Interviewer: What chemical problem does this site pose?

Designer: The target, the molybdopterin synthase sulfur carrier subunit of Corynebacterium otitidis, presents greasy side chains among arginines and acidic residues. An antibody must cover the former while satisfying the charges nearby. All structures and outcomes here are model predictions, and experiments might show different binding effects.

Interviewer: The target is: MAVVVRLYAGAREAAGAERVVIDHPPETLGGLVAELSRRGGATQAGTGIAEVLSRCSFLGDGRRLDEDAALGGVSTVDVMPPFAGG

The starting Fv is: VH: EVQLVESGGGLVQPGRSLRLSCAASGFTISDYHMHWVRQAPGKGLEWVSGIDASKGRTGYADSVKGRFTISRDNAKNSLYLQMNSLRAEDTALYYCAKFSWGKGPPDFDRDVWGQGTMVTVSS VL: DIQMTQSPSSVSASVGDRVTITCRATQGILDELAWYQQKPGKAPKLLIYAADTLQSGVPSRFSGSGSGTDFTLTISSLQPEDFATYYCQQRFEAPWTFGGGTKVEIK

Backbone model:
Amino acid sequence: MAVVVRLYAGAREAAGAERVVIDHPPETLGGLVAELSRRGGATQAGTGIAEVLSRCSFLGDGRRLDEDAALGGVSTVDVMPPFAGG
Amino acid sequence: EVQLVESGGGLVQPGRSLRLSCAASGFTISDYHMHWVRQAPGKGLEWVSGIDASKGRTGYADSVKGRFTISRDNAKNSLYLQMNSLRAEDTALYYCAKFSWGKGPPDFDRDVWGQGTMVTVSS
Amino acid sequence: DIQMTQSPSSVSASVGDRVTITCRATQGILDELAWYQQKPGKAPKLLIYAADTLQSGVPSRFSGSGSGTDFTLTISSLQPEDFATYYCQQRFEAPWTFGGGTKVEIK
Repeated sequence: MAVVVRLYAGAREAAGAERVVIDHPPETLGGLVAELSRRGGATQAGTGIAEVLSRCSFLGDGRRLDEDAALGGVSTVDVMPPFAGG
Repeated sequence: EVQLVESGGGLVQPGRSLRLSCAASGFTISDYHMHWVRQAPGKGLEWVSGIDASKGRTGYADSVKGRFTISRDNAKNSLYLQMNSLRAEDTALYYCAKFSWGKGPPDFDRDVWGQGTMVTVSS
Repeated sequence: DIQMTQSPSSVSASVGDRVTITCRATQGILDELAWYQQKPGKAPKLLIYAADTLQSGVPSRFSGSGSGTDFTLTISSLQPEDFATYYCQQRFEAPWTFGGGTKVEIK
């Protein structure tokens, strides 16, 4: 089952795309984050995608996912920008 | 029905403390970034503080940093703003809000605002 | 912090007029810009998100455009219920700052 990953703000900038389709998603969110990180990319400020994603929140079909959350039955993952920074 | 209801405002003297509460219904607050926004009488909107959905990390406007603390109680589905060392310039209507995240899923496409609770800091 | 400069600060207009409000960010925010309407004594109401997308239930006379640093809200034909104050807000990075507001008044 494919998963559509939607990215916003700094995560979108780092990934170079607002949308990524993963045809064979990993079993967990943590695996998905690792796969997105391996694709590379950085913000205009030079922050790498792995560092950006480590600060993001994730929603699966509109519900919060923790790193060990199963992706079975999830069709869309939203990568929400880091909030805290100030 | 999705709703936010603020409480805890009032008249206080400078230097004192006040705690605002925001009760949420119709959604789970820990699933969303939650915010406090204030508006001084006759003035514009000012973002005050926020707490992120997943990890509960917090952010503050420079004007309140070190004096205000945002927190949430997931069991009560409630957001709080502890306001210490209050100043006259903190006088404002304080809103609790959930903002939409742009082109996300329908449930979090919608802003939800409370009606506000008034805080007046005066001798 | 990203600052939002909104102009004009006020507009005197008549019913039927086209009203244009601009908002400029101090750095690029992609399309992560929202527009709000606020009437006296009421909480702000979201009109536009993602720079150009109408919130459900918002009349089509409202439109948004722009990306990067320069954004515009347009009311194509002003109606009596549109006399209000309008705010932009960036949602690219915290703090999620607002513009200073534009008051649209009856001429």

Numbering is sequential along each chain, with HC and LC marking the antibody's heavy and light chains. What does the first step, LC L30I/E32F, do?

Designer: It ranks worse, with no reliable pose. In the parent sequence, LC L30 rests against target R12, and LC E32 hydrogen-bonds to the backbone of target A9. Phenylalanine cannot make that bond, though either substitution could be responsible.

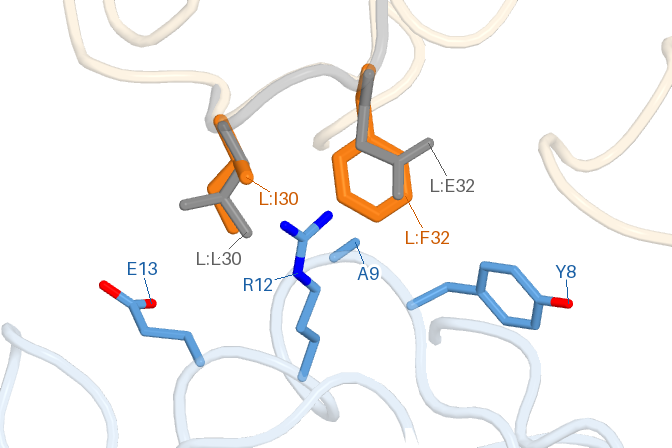
LC L30I/E32F overlaid on the parent pose near target A9 and R12, with old side chains gray, new ones orange and target residues blue. The close-ups each come from a single predicted structure, whose polar contacts are dashed; some don't hold up in repeat predictions, and the text doesn't count them.

Interviewer: What about HC S54G with LC F92H/A94G?

Designer: The predicted effect is positive, and all three carry forward. LC H92 keeps the phenylalanine's contact with target A9 and adds a hydrogen bond to target E13, so a polar ring plausibly suits this spot. The glycines give up contacts, HC 54 with target S57 and LC 94 largely with target F83. No substitution can be credited alone.

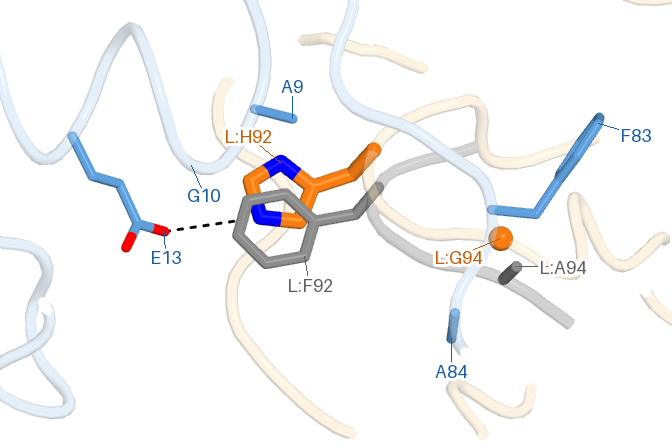
LC F92H/A94G with target A9, E13 and F83.

Interviewer: And HC A53P/G54S with LC E32D/W96F?

Designer: This ranks better and becomes the parent sequence. The shorter LC D32 trades its hydrogen bond to target A9 for a salt bridge with target R12. LC F96 touches target P81 as well as F83, while HC P53 and the restored serine lie against target S57. Better charge pairing and closer fit may both contribute.

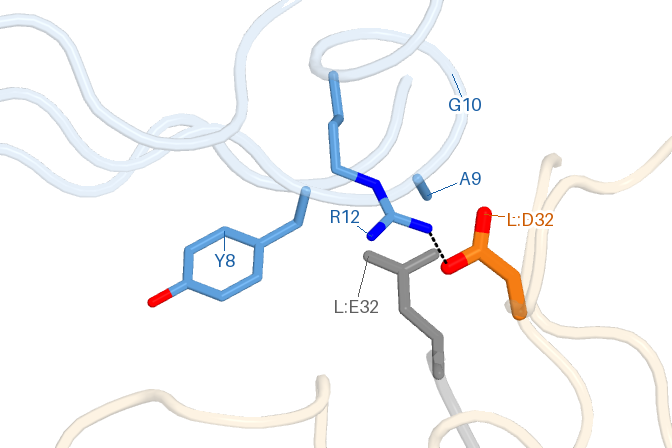
LC E32D with target A9, G10 and R12.

Interviewer: How does HC S30G/F108W with LC D31Y/E93A fare?

Designer: It is expected to hurt, so it is dropped. LC Y31 replaces a salt bridge to target R12 with a neutral hydrogen bond and packing, which may be the cost, although HC D31 gains a salt bridge to target R64. HC G30 still bonds to that arginine through its backbone. HC W108 meets the same target Y8, L59 and M80 as the phenylalanine, finding no new partner.

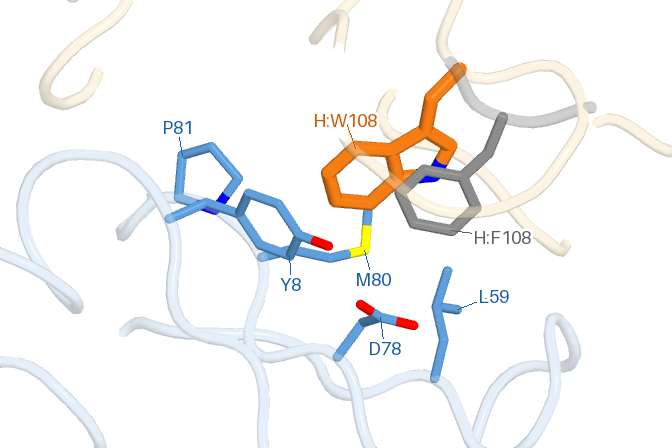
HC F108W with target Y8, L59 and M80.

Interviewer: What happens with HC W101M alone?

Designer: It ranks about the same, and the parent sequence stays. Methionine covers target M80 and P81 as tryptophan does, suggesting that this nonpolar contact does not need a large ring.

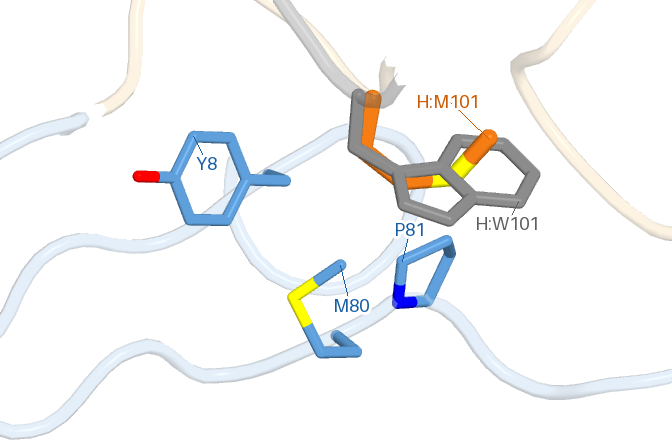
HC W101M with target Y8, M80 and P81.

Interviewer: Take HC P53A/K55L/R57T with LC D32F.

Designer: The predicted effect is strongly negative, and the model cannot place the antibody reliably. In the parent sequence, HC R57 hydrogen-bonds to the backbone of target S54, R55 and C56, which threonine is probably too short to reach. The step also removes the LC D32 salt bridge, the lysine beside target E67 and the proline against target S57, so the blame cannot be divided.

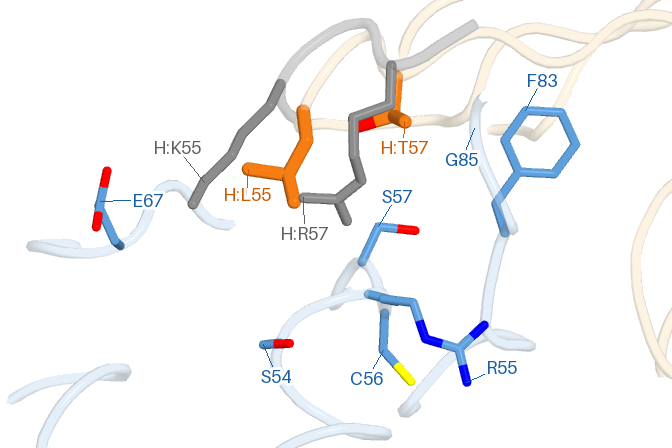
HC K55L/R57T overlaid on the parent pose near target S54, R55, C56 and E67.

Interviewer: What does HC G50Y do?

Designer: It is expected to help, and it is kept. Glycine hardly reaches target F83, whereas tyrosine packs against that ring and hydrogen-bonds to the backbone of target A84. HC H35 regains contact with the ring as HC W47 and D52 lose it. The tyrosine probably fills spare room around this exposed aromatic group.

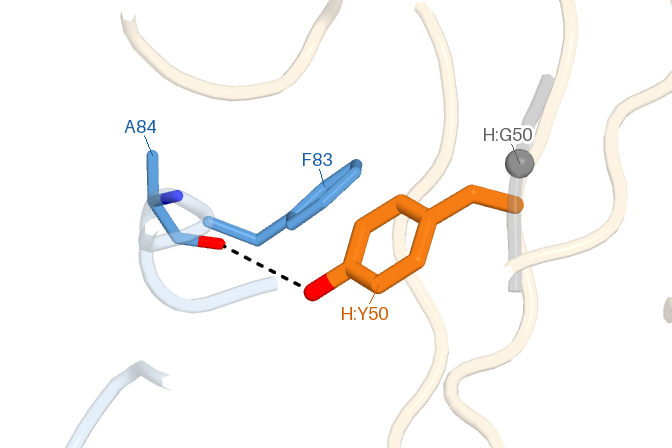
HC G50Y with target F83 and A84.

Interviewer: And HC Y50W/G104P with LC R91Q?

Designer: That ranks far worse, leaving no dependable pose. Tryptophan may crowd target F83 where tyrosine fits, and proline may distort CDR-H3. Both HC G104 and LC R91 only graze the target in the parent sequence, so any harm there could be indirect.

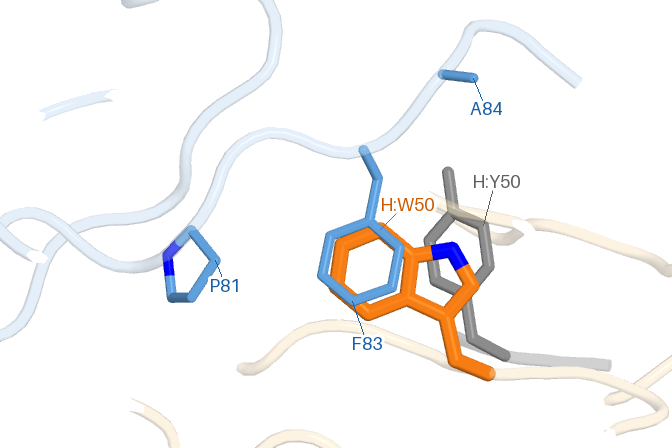
HC Y50W overlaid on the parent pose near target P81, F83 and A84.

Interviewer: What about HC H33F/R57S with LC L30G?

Designer: These are expected to hurt badly, and no convincing complex emerges. Serine lacks the reach of HC R57 toward the target backbone, and glycine removes the leucine lying against target R12 and E13. Phenylalanine also changes the ring that HC H33 offers target F83. Any of these could matter.

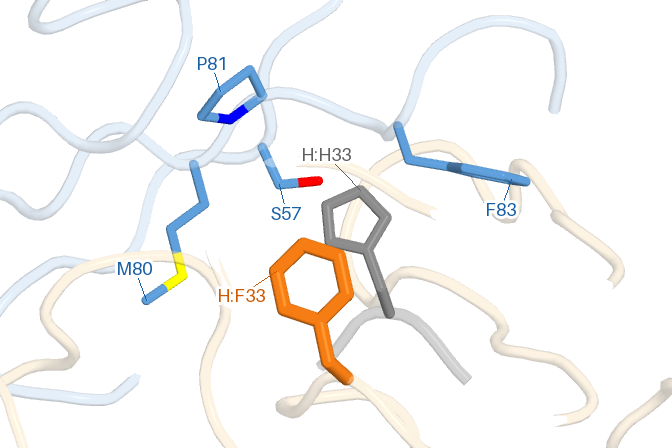
HC H33F with target M80, P81 and F83.

Interviewer: How does LC R91L do by itself?

Designer: It ranks worse and is set aside. Arginine and leucine both just brush target A9 and P81, so direct contacts explain little. Elsewhere, HC Y50 loses its hydrogen bond to target A84, and HC K103 comes near the similarly charged target R12.

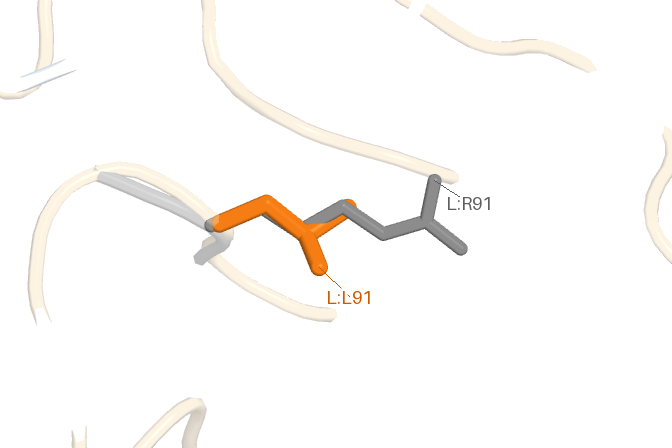
LC R91L, with no target residue close enough to be drawn.

Interviewer: And HC W101M together with LC R91L?

Designer: The predicted effect is positive, making this the parent sequence. HC M101 keeps contact with target P81, while HC F108 takes over the tryptophan's contacts with target Y8 and M80. Perhaps the slimmer methionine lets the loop settle differently when leucine is present. The HC Y50 hydrogen bond disappears here too, so its loss alone is unlikely to explain the previous step. Neither substitution helps singly, though the methionine's solo step lacks HC Y50.

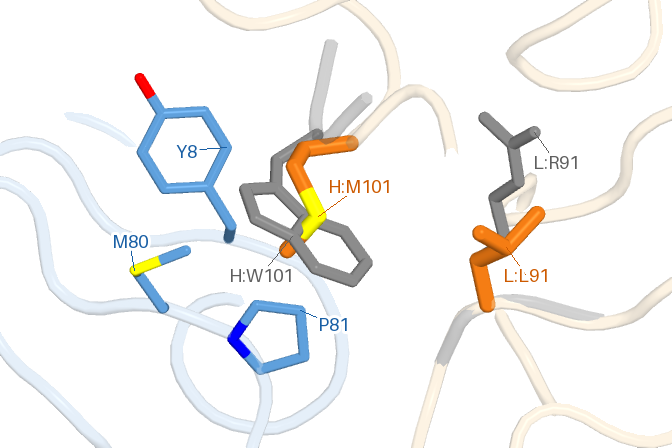
HC W101M with LC R91L, alongside target Y8, M80 and P81.

Interviewer: What does HC P105W do?

Designer: Alone, it ranks far worse, with no trustworthy pose. The proline makes only glancing contact with target R6 and Y8, so lost contacts hardly account for this. Proline may hold CDR-H3 in shape, or tryptophan may be too bulky.

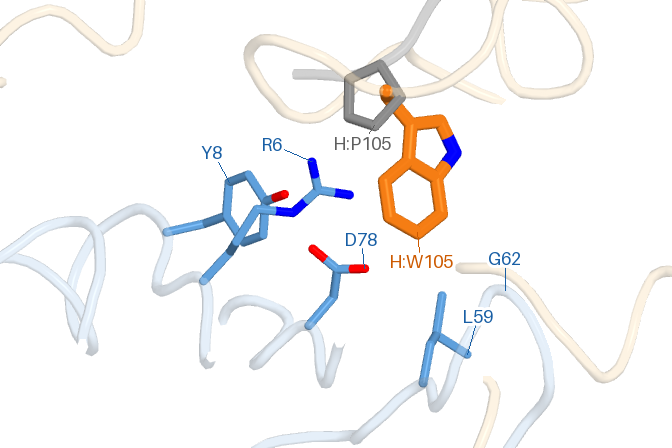
HC P105W overlaid on the parent pose near target R6, Y8 and L59.

Interviewer: Consider HC R57Q/K103R/P105D/F108V.

Designer: The predicted effect is sharply negative. HC V108 loses the phenylalanine's packing with target Y8, L59 and M80. HC Q57 bonds to the backbone of target R55 instead of S54 and C56. HC R103 gains a backbone hydrogen bond to target D78 but brings positive charge near target R6, and HC D105 makes little contact. HC H33 and H35 also leave target F83, so the damage looks widespread.

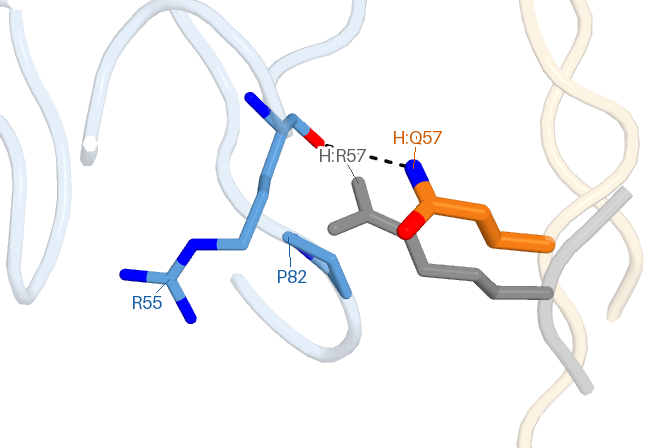
HC R57Q near target R55 and P82, with the old binder overlaid on the new pose.

Interviewer: What about HC Y32A with LC H92F?

Designer: The pair is expected to hurt greatly, and the pose becomes uncertain. Phenylalanine cannot supply the LC H92 hydrogen bond to target E13. Yet the starting design holds a pose with that phenylalanine, so HC Y32A may contribute: the tyrosine has no stable target contact but could support its loop.

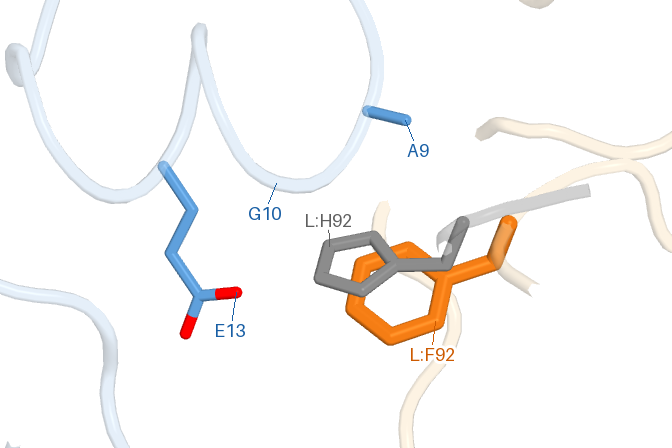
LC H92F with target A9, G10 and E13.

Interviewer: And HC D52A with LC G28N/G94P?

Designer: It ranks far worse, without a credible pose. Alanine removes the HC D52 hydrogen bond to target S57. LC G94 makes backbone hydrogen bonds with target P82 and A84, which proline, rigid and lacking an amide hydrogen, could disrupt. LC G28 has no lasting target contact, and the individual effects are unresolved.

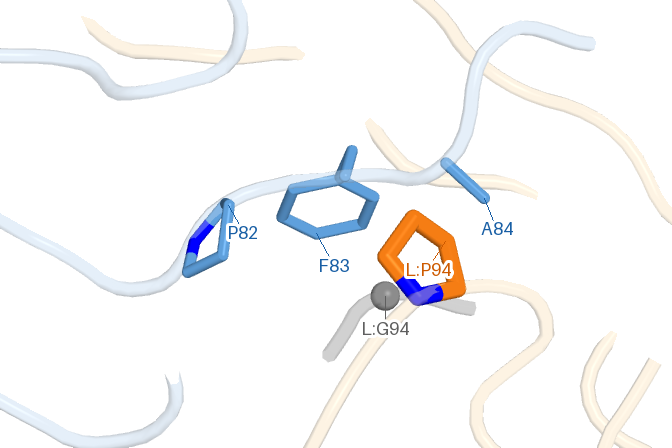
LC G94P overlaid on the parent pose near target P82, F83 and A84.

Interviewer: Which design comes out on top?

Designer: The one carrying HC G50Y/A53P/W101M and LC E32D/R91L/F92H/A94G/W96F. It ranks far better than the start, and its interface is predicted with confidence.

Its sequence is: VH: EVQLVESGGGLVQPGRSLRLSCAASGFTISDYHMHWVRQAPGKGLEWVSYIDPSKGRTGYADSVKGRFTISRDNAKNSLYLQMNSLRAEDTALYYCAKFSMGKGPPDFDRDVWGQGTMVTVSS VL: DIQMTQSPSSVSASVGDRVTITCRATQGILDDLAWYQQKPGKAPKLLIYAADTLQSGVPSRFSGSGSGTDFTLTISSLQPEDFATYYCQQLHEGPFTFGGGTKVEIK

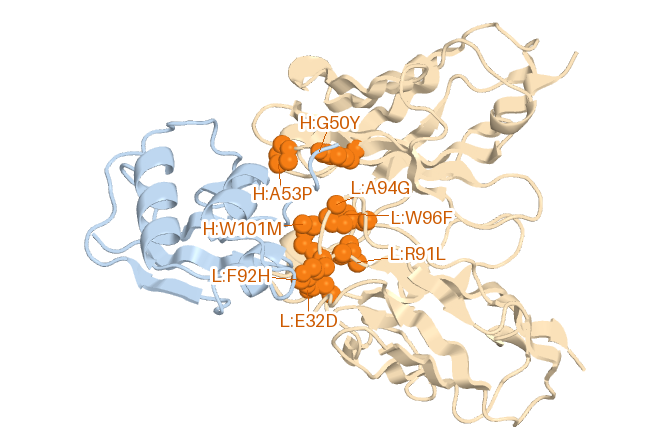
The whole final complex, with the target pale blue, the binder pale orange and side chains that differ from the start as orange spheres.

Interviewer: What does this target want from a binder?

Designer: The predictions favor rings around target F83, supplied by HC H33, H35 and Y50 and LC F96, with the tyrosine best supported individually. HC F108 covers target Y8, L59 and M80, and HC M101 covers target P81, helping when paired with LC L91.

Around that core, they favor matched polar groups: acidic LC D31 and D32 for target R12, LC H92 for target E13, HC K55 for target E67, and HC D52 for target S57. The long HC R57 and the tiny LC G94 both bond to target backbone.

They disfavor tryptophan in place of HC P105, and LC R91L on its own. With less certainty, since these substitutions come in groups, they argue against shortening HC R57, putting aromatics in place of the LC acids, shrinking HC F108, and introducing proline at HC 104 or LC 94.